Nanobody design against a DUF3365 domain-containing protein from Pseudomonadota

Target sequence: MYKKLTITLFAAIISLPVLASDDVTEARALIKQFGSTLKGQLVGAMKEGGPVKALKFCNVRAPGIASDTAASSGWEVGRTSLKIRSKENAPDAWELGVLEQFESKKASGADPAKLDFSEVVESNGKKIFRYMKAIPTEKACLKCHAAKVSPEVEAELKELYPDDKARGFKEGDIRGAFSLSKPL

Starting nanobody (VHH): QVQLQESGGGLVQPGGSLRLSCAASGRTSSSYTMGWFRQAPGKGREFVASISWFVGLTDYTDSVKGRFTISRDNAKNTMYLQMNNLKPEDTATYYCARLEGFRTGPDAEFYDHWGQGTQVTVSS

Backbone model:
């Protein structure tokens, strides 16, 4: 493959579809980095103080991880959901449409773990690449996101997130999505 | 602590133009969104426009599309609202606001920092 690309590069590789593929690839790498950082620190918090410590981590630390990723990459990177716990994760109109599309595709049999979407949008005449990838609910997430959780978790949720909507999930539901944007 | 200060309001005839500015101080390099809201006497606070700071995603209420343009200058930590073809209905106190994160959108309850407001009056 590399030799074929080198041989054909004399005529063709400048083809701009490679740039679109590079943006999706970069977005996926950032999701892996962001997701791994969040998961690693959540696991650490769970080990130190169980689900209550993990909720305090999400409340205090998770926004900073998103900001650090943006600063290091030149992308906005975050999460959004139809059922939010934190107000800053409320979807914008474009994200809402994509989240609803993900739910429709899942209802038609698609695997939530494989759902993604990208689009170039315009804002003030400037082009912005946007990418979203669905986040399926894993069994471990149910300690804080199921319809019923421990009394200790209930009390902490009421204190930290009085308007919390991120409940009632079952394994395999779409909990939300990673949402990324980059100026072009 | 983020502090927001609006300027550029005033009295203008219908069809005229104004440019509002919102200077932010105490800002870190964090990702955020800034917006303009307005409030006429006896009415609720209404969304006008928003811009995500890092990427520049924009949103506008329908009644201002094509007439108003939101922008920002990262170096000056300043957001602007260019208001063209002003109408008497645009008369209000205009507030700048800040939201943590990169989302744009109309829900005032999600904005966590507010300026003091600047008056725009469009006299017929």
């Amino acid at each position: 493959m590399y030799k074929k690309l080198t041989i054909t590069l004399f005529a063709a590789i400048i083809s701009l579809p490679v740039l679109a593929s590079d943006d999706v690839t970069e977005a996926r790498a950032l999701i892996k980095q962001f997701g791994s950082t969040l998961k690693g620190q959540l696991v650490g918090a769970m080990k130190e103080g169980g689900p209550v410590k993990a909720l305090k981590f999400c409340n205090v630390r998770a926004p900073g991880i998103a900001s650090d990723t943006a600063a290091s990459s030149g992308w906005e990177v975050g999460r959004t959901s139809l059922k939010i716990r934190s107000k800053e994760n409320a979807p914008d109109a474009w994200e809402l449409g994509v989240l609803e599309q993900f739910e429709s595709k899942k209802a038609s049999g698609a695997d939530p773990a494989k759902l993604d979407f990208s689009e170039v949008v315009e804002s003030n005449g400037k082009k912005i690449f946007r990418y979203m990838k669905a986040i399926p609910t894993e069994k471990a997430c149910l300690k804080c996101h199921a319809a019923k959780v421990s009394p200790e978790v209930e009390a902490e949720l009421k204190e930290l997130y009085p308007d919390d909507k991120a409940r009632g999930f079952k394994e395999g539901d779409i909990r939300g999505a990673f949402s990324l944007s980059k100026p072009l | 602590q983020v502090q927001l200060q609006e300027s550029g309001g005033g009295l203008v005839q219908p069809g005229g133009s104004l440019r509002l500015s919102c200077a932010a101080s105490g800002r870190t390099s964090s990702s955020y969104t800034m917006g303009w809201f307005r409030q006429a006497p006896g009415k609720g606070r209404e969304f006008v426009a928003s811009i995500s700071w890092f990427v520049g995603l924009t949103d506008y209420t329908d009644s201002v599309k094509g007439r108003f343009t939101i922008s920002r200058d990262n170096a000056k930590n300043t957001m602007y609202l260019q208001m063209n073809n002003l109408k008497p209905e645009d008369t209000a106190t205009y507030y700048c606001a800040r939201l943590e994160g990169f989302r744009t959108g109309p829900d005032a309850e999600f904005y966590d920092h507010w300026g003091q407001g600047t008056q725009v009056t469009v006299s017929s």

The site centred on the target strand E76–T80 and strands carrying S123, I128, R130, S181 and P183. Around them lay helix residues A70 and E95 and loops at G74–W75, K87–D92 and N124. Numbering is sequential along each chain, not an antibody scheme. All structures and outcomes came from computation, and none was checked at the bench.

Each variant mutated the incumbent, the best nanobody so far, beginning with the starting sequence.

1. T104D put a carboxylate at a CDR3 position that only grazed target D92. The variant ranked far lower and had no reliable binding pose. Repulsion from target D92, and perhaps E95, was a plausible cause.

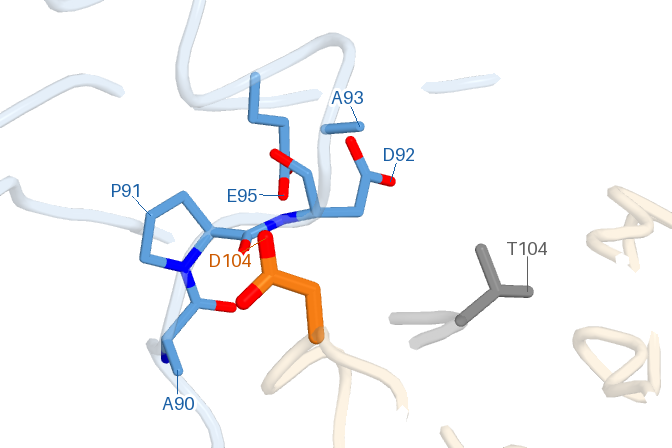
T104D overlaid on the earlier pose, with the old side chain gray, the new one orange and target residues, including D92 and E95, blue. The close-ups each come from a single predicted structure, whose polar contacts are dashed; only those that persist from model to model count as bonds in the text.

2. V55S and L57D made two hydrophobic CDR2 residues polar. V55 had rested against target E76, I128, S181 and P183, and L57 against target I128 and R130. Predicted affinity fell sharply, and the nanobody could not be placed with confidence. Loss of nonpolar cover around I128 probably hurt, though the effects of the two mutations were not separated.

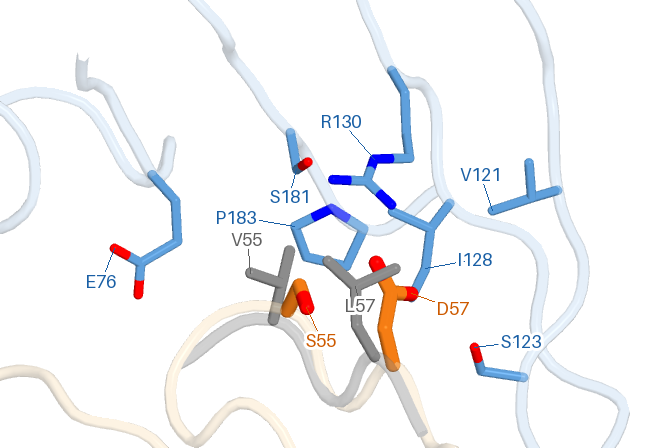
V55S and L57D overlaid on the earlier pose, with target E76, I128, R130, S181 and P183.

3. F54N replaced a CDR2 ring that lay against target G74, W75 and E76. The ranking barely moved, and F54 stayed. The asparagine contacted E76 and hydrogen-bonded to it, suggesting that a polar interaction could make up for the lost aromatic packing.

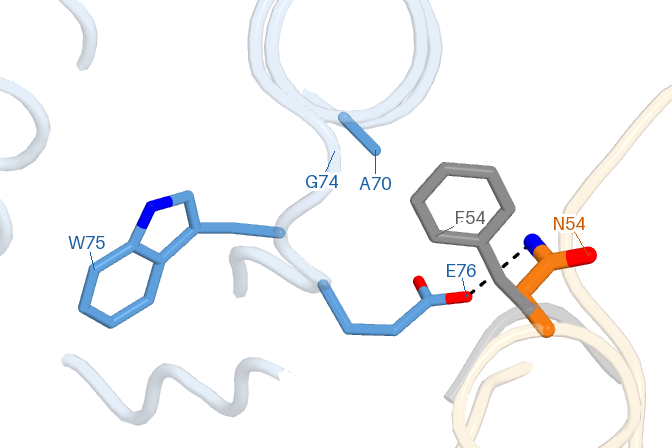
F54N beside target A70, G74, W75 and E76.

4. G56Y added a large ring where CDR2 lightly brushed target S123 and I128. This variant ranked much lower, with no dependable pose. There may have been no room for a side chain, or the loop may have needed a backbone shape that glycine adopts most easily.

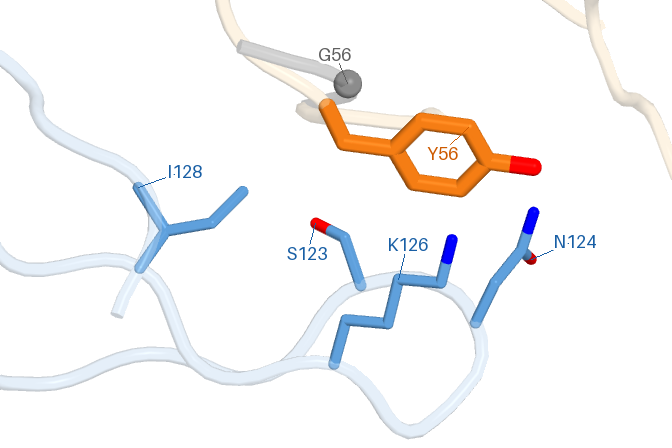
G56Y overlaid on the earlier pose, with target S123, N124, K126 and I128.

5. F54L and F102E removed two rings together. F54 had lain along target G74–E76, and F102 in CDR3 had covered target E76, V77, G78 and S179. A steep fall in predicted affinity followed, leaving the pose uncertain. Since position 54 had tolerated losing its ring, the likelier cause was F102E, which brought negative charge toward E76, but it was not tested alone.

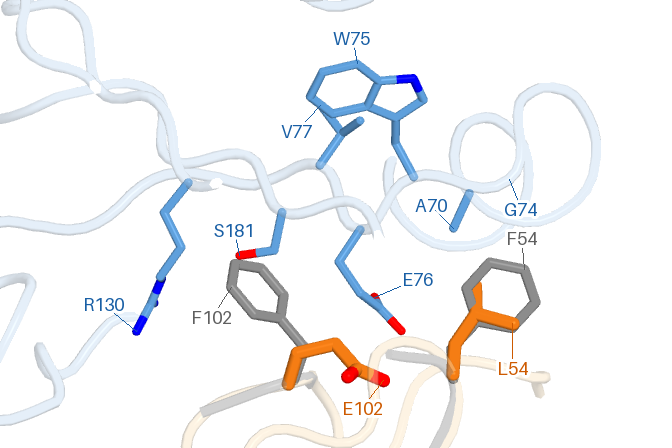
F54L and F102E overlaid on the earlier pose, with target A70, G74, W75, E76 and V77.

6. L57R exchanged the leucine lying on target I128 and R130 for a long, positively charged residue. It ranked far below the incumbent and gave no trustworthy pose. Arginine probably suited the nonpolar contact poorly and may also have been repelled by R130.

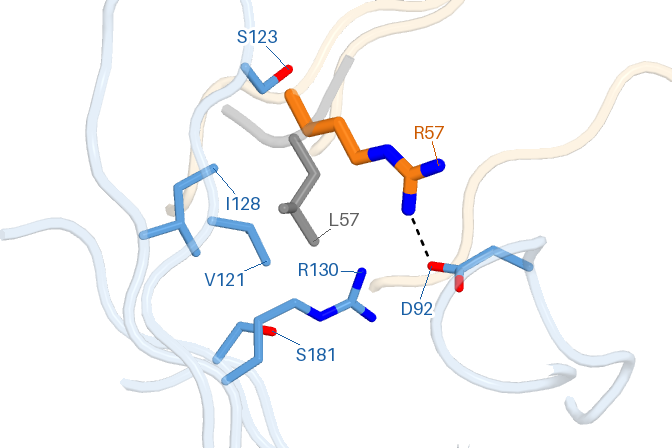
L57R with target V121, S123, I128 and R130.

7. G56L was combined with R103T. G56 had only skimmed target S123 and I128, whereas R103 in CDR3 had hydrogen-bonded to the target's R79 backbone, contacted T80 and formed a salt bridge with E95. Predicted affinity fell heavily, and no convincing pose emerged. Disturbing the CDR2 turn or losing the arginine's polar contacts could each have been responsible.

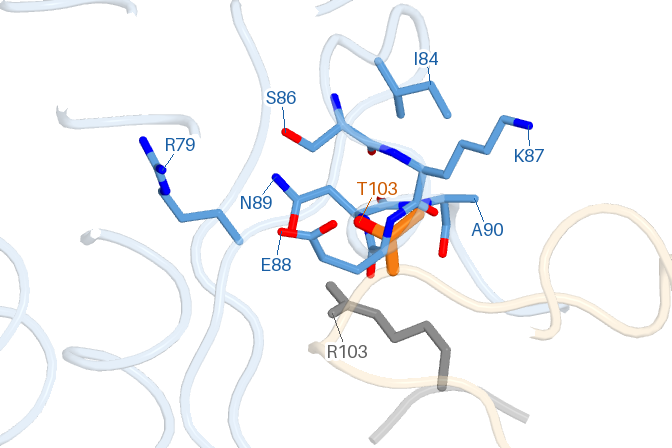
R103T overlaid on the earlier pose, with target R79, K87, E88, N89 and A90.

8. S30A trimmed a CDR1 residue in marginal contact with target S67, while F54W enlarged the ring on target G74–E76. The pair ranked level with the incumbent and was not kept. A30 made no persistent contact, and W54 lay against target G74 and E76, hydrogen-bonding to the G74 backbone. Unless the effects cancelled, neither the serine hydroxyl nor the extra aromatic bulk mattered much.

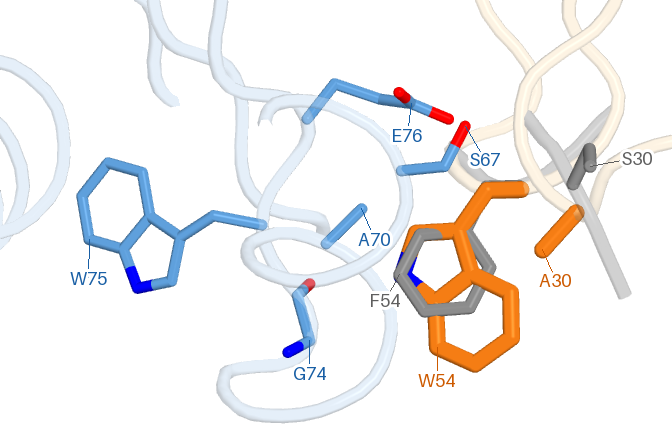
S30A and F54W with target S67, A70, G74, W75 and E76.

9. R103N shortened and neutralised the residue that reached target R79, T80 and E95. The variant ranked lower. N103 still touched E95 but lacked the salt bridge and the bond to the R79 backbone, which likely explained the drop. Elsewhere, binder S52 gained a hydrogen bond to target E76, and binder F102 traded contact with target S179 for A70.

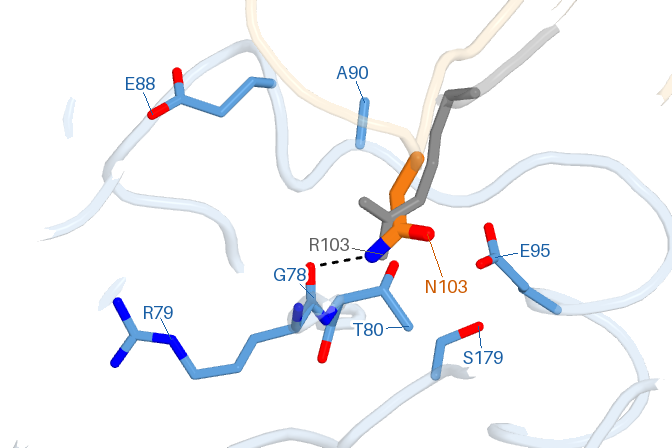
R103N with target G78, R79, T80 and E95.

10. L57G removed the side chain that sat against target I128 and R130. Predicted affinity fell a long way, and the pose became unreliable. With no new charge or bulk to blame, this pointed to the leucine's own packing as important, although added loop flexibility might have contributed.

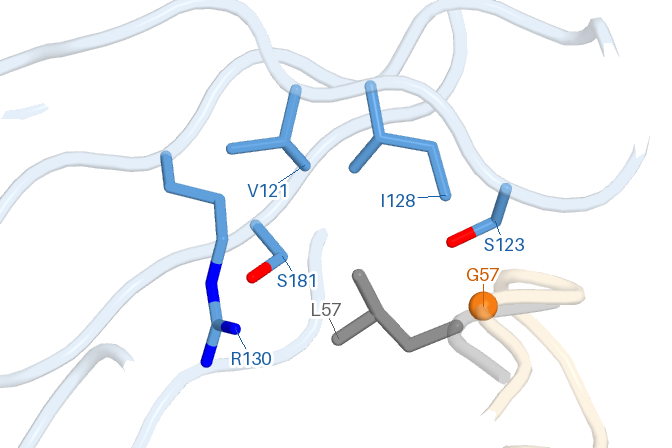
L57G overlaid on the earlier pose, with target V121, S123, I128 and R130.

11. F110R replaced a CDR3 ring that leaned on target K87 and A90. The variant ranked higher and became the incumbent. R110 made only glancing contact with target K87, E88 and A90, so the contacts did not explain the gain. A charged side chain may simply have suited this polar loop better.

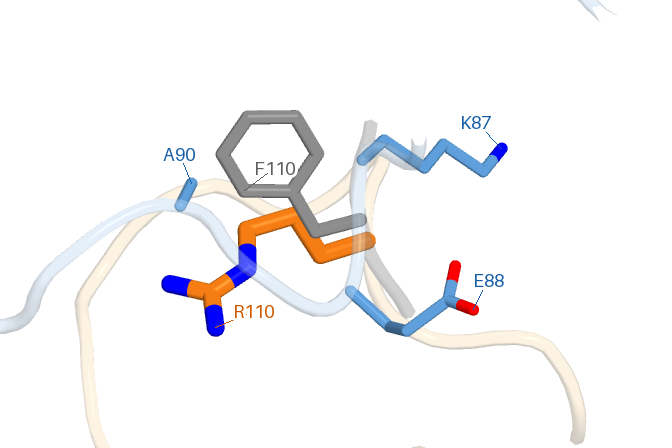
F110R beside target K87, E88 and A90.

12. G56S added a small side chain at the glycine just touching target S123 and I128. Against the new incumbent, it ranked far lower. S56 brushed the same residues, leaving no explanation in the contacts. Together with the tyrosine and leucine variants, this suggested that the turn depended on glycine's backbone freedom.

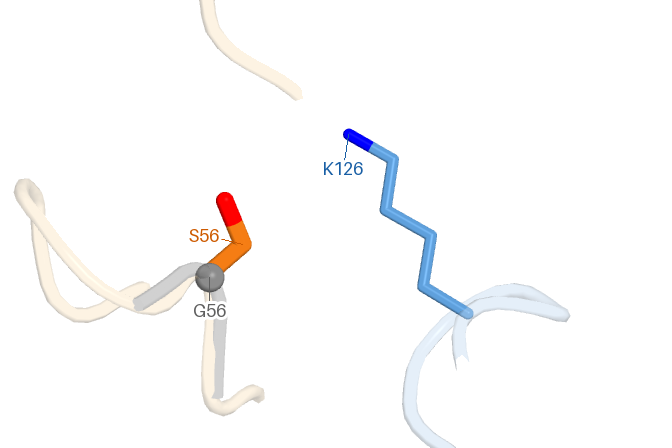
G56S with target K126.

13. F54R put a positive charge in place of the ring on target G74, W75 and E76. Predicted affinity rose, and the mutation joined F110R in the incumbent. R54 lay against target A70, G74 and E76 and formed a salt bridge with E76, while binder F102 gained contact with target G78 and lost S179. Charge pairing was the likely benefit, since neutral asparagine and tryptophan had brought no gain.

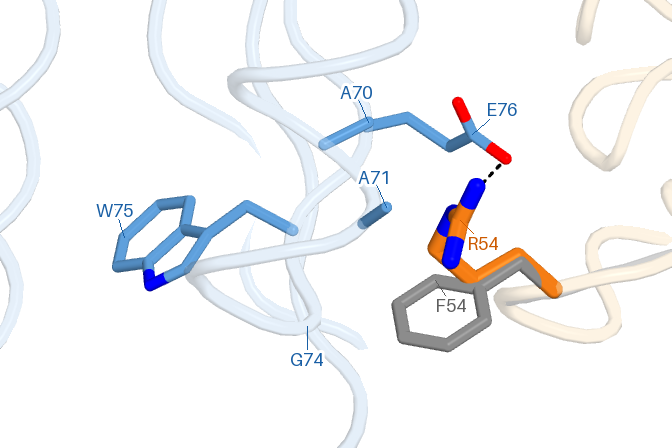
F54R with target A70, A71, G74, W75 and E76.

14. V55I enlarged the valine on target E76, I128, S181 and P183, and G105L added a side chain at a CDR3 position with no lasting target contact. The variant ranked higher, and both mutations were carried forward. I55 kept the valine's contacts except I128, and L105 reached target D92. Binder R103 and R110 gained hydrogen bonds to the target backbone at A90 and K87, respectively, while F102 lost its contact with target G78. A closer fit of CDR3 along K87–D92 may have helped, but neither mutation could be credited alone.

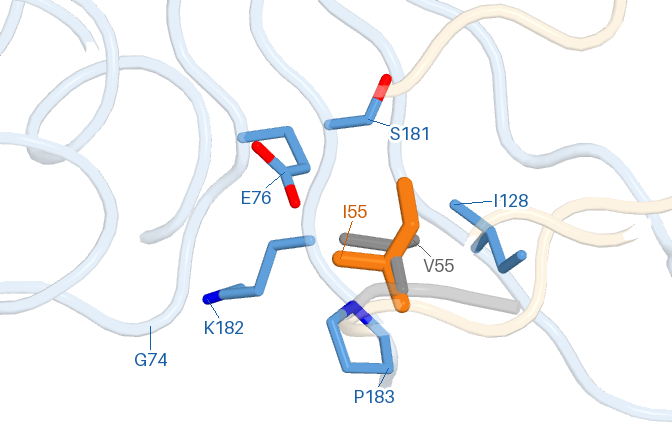
V55I with target E76, I128, S181 and P183.

15. R54K kept the positive charge at the position that touched target A70 and G74 and paired with E76. Predicted affinity was essentially unchanged, so R54 remained. K54 contacted target G74 and E76 and, in place of the salt bridge, hydrogen-bonded to the backbone of A70, S73 and W75. Binder R103 lost contact with target N89. Either cation seemed to suit this spot, whether it met the carboxylate or backbone carbonyls.

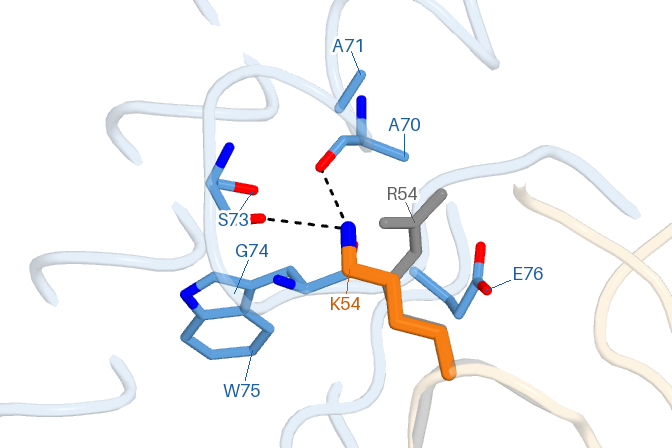
R54K with target A70, S73, G74, W75 and E76.

The best design was variant 14, which carried F54R, V55I, G105L and F110R. It ranked far higher than the start, and its interface was predicted with confidence.

Final nanobody: QVQLQESGGGLVQPGGSLRLSCAASGRTSSSYTMGWFRQAPGKGREFVASISWRIGLTDYTDSVKGRFTISRDNAKNTMYLQMNNLKPEDTATYYCARLEGFRTLPDAERYDHWGQGTQVTVSS

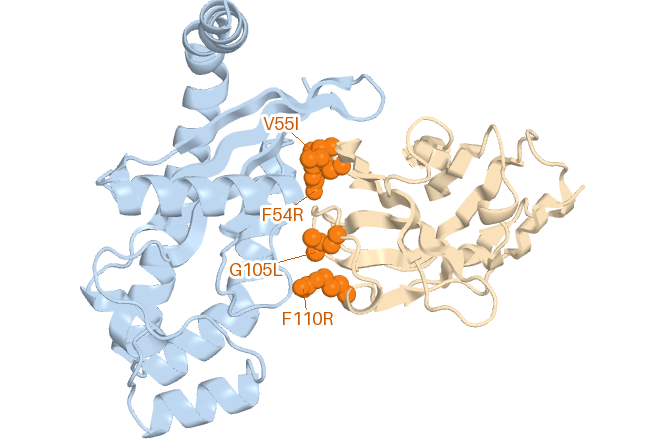
The whole final complex, with the target pale blue, the binder pale orange and side chains that differ from the start as orange spheres.

Overall, the predictions favored a CDR2 with aliphatic residues on the target's strands: isoleucine or valine at 55 against S181 and P183, and leucine at 57 against I128 and R130, with glycine between them. Binder position 54 did best with arginine or lysine near target E76. In CDR3, they favored arginine at 103, long enough to pair with target E95 and reach the backbone, and arginine over phenylalanine at 110. F102 and L105 also belonged to the best design, though each was tested only alongside another mutation. Hydrogen bonds from binder S31 to target E76, T58 to target S123, and Y60 and the I70 backbone to target N124 were present at both start and finish but were never probed.

The predictions disfavored every side chain tried at binder position 56, a charged residue or glycine at 57, and shorter residues at 103. They also argued against acidic residues facing the target's own carboxylates, clearly at 104 and probably at 102.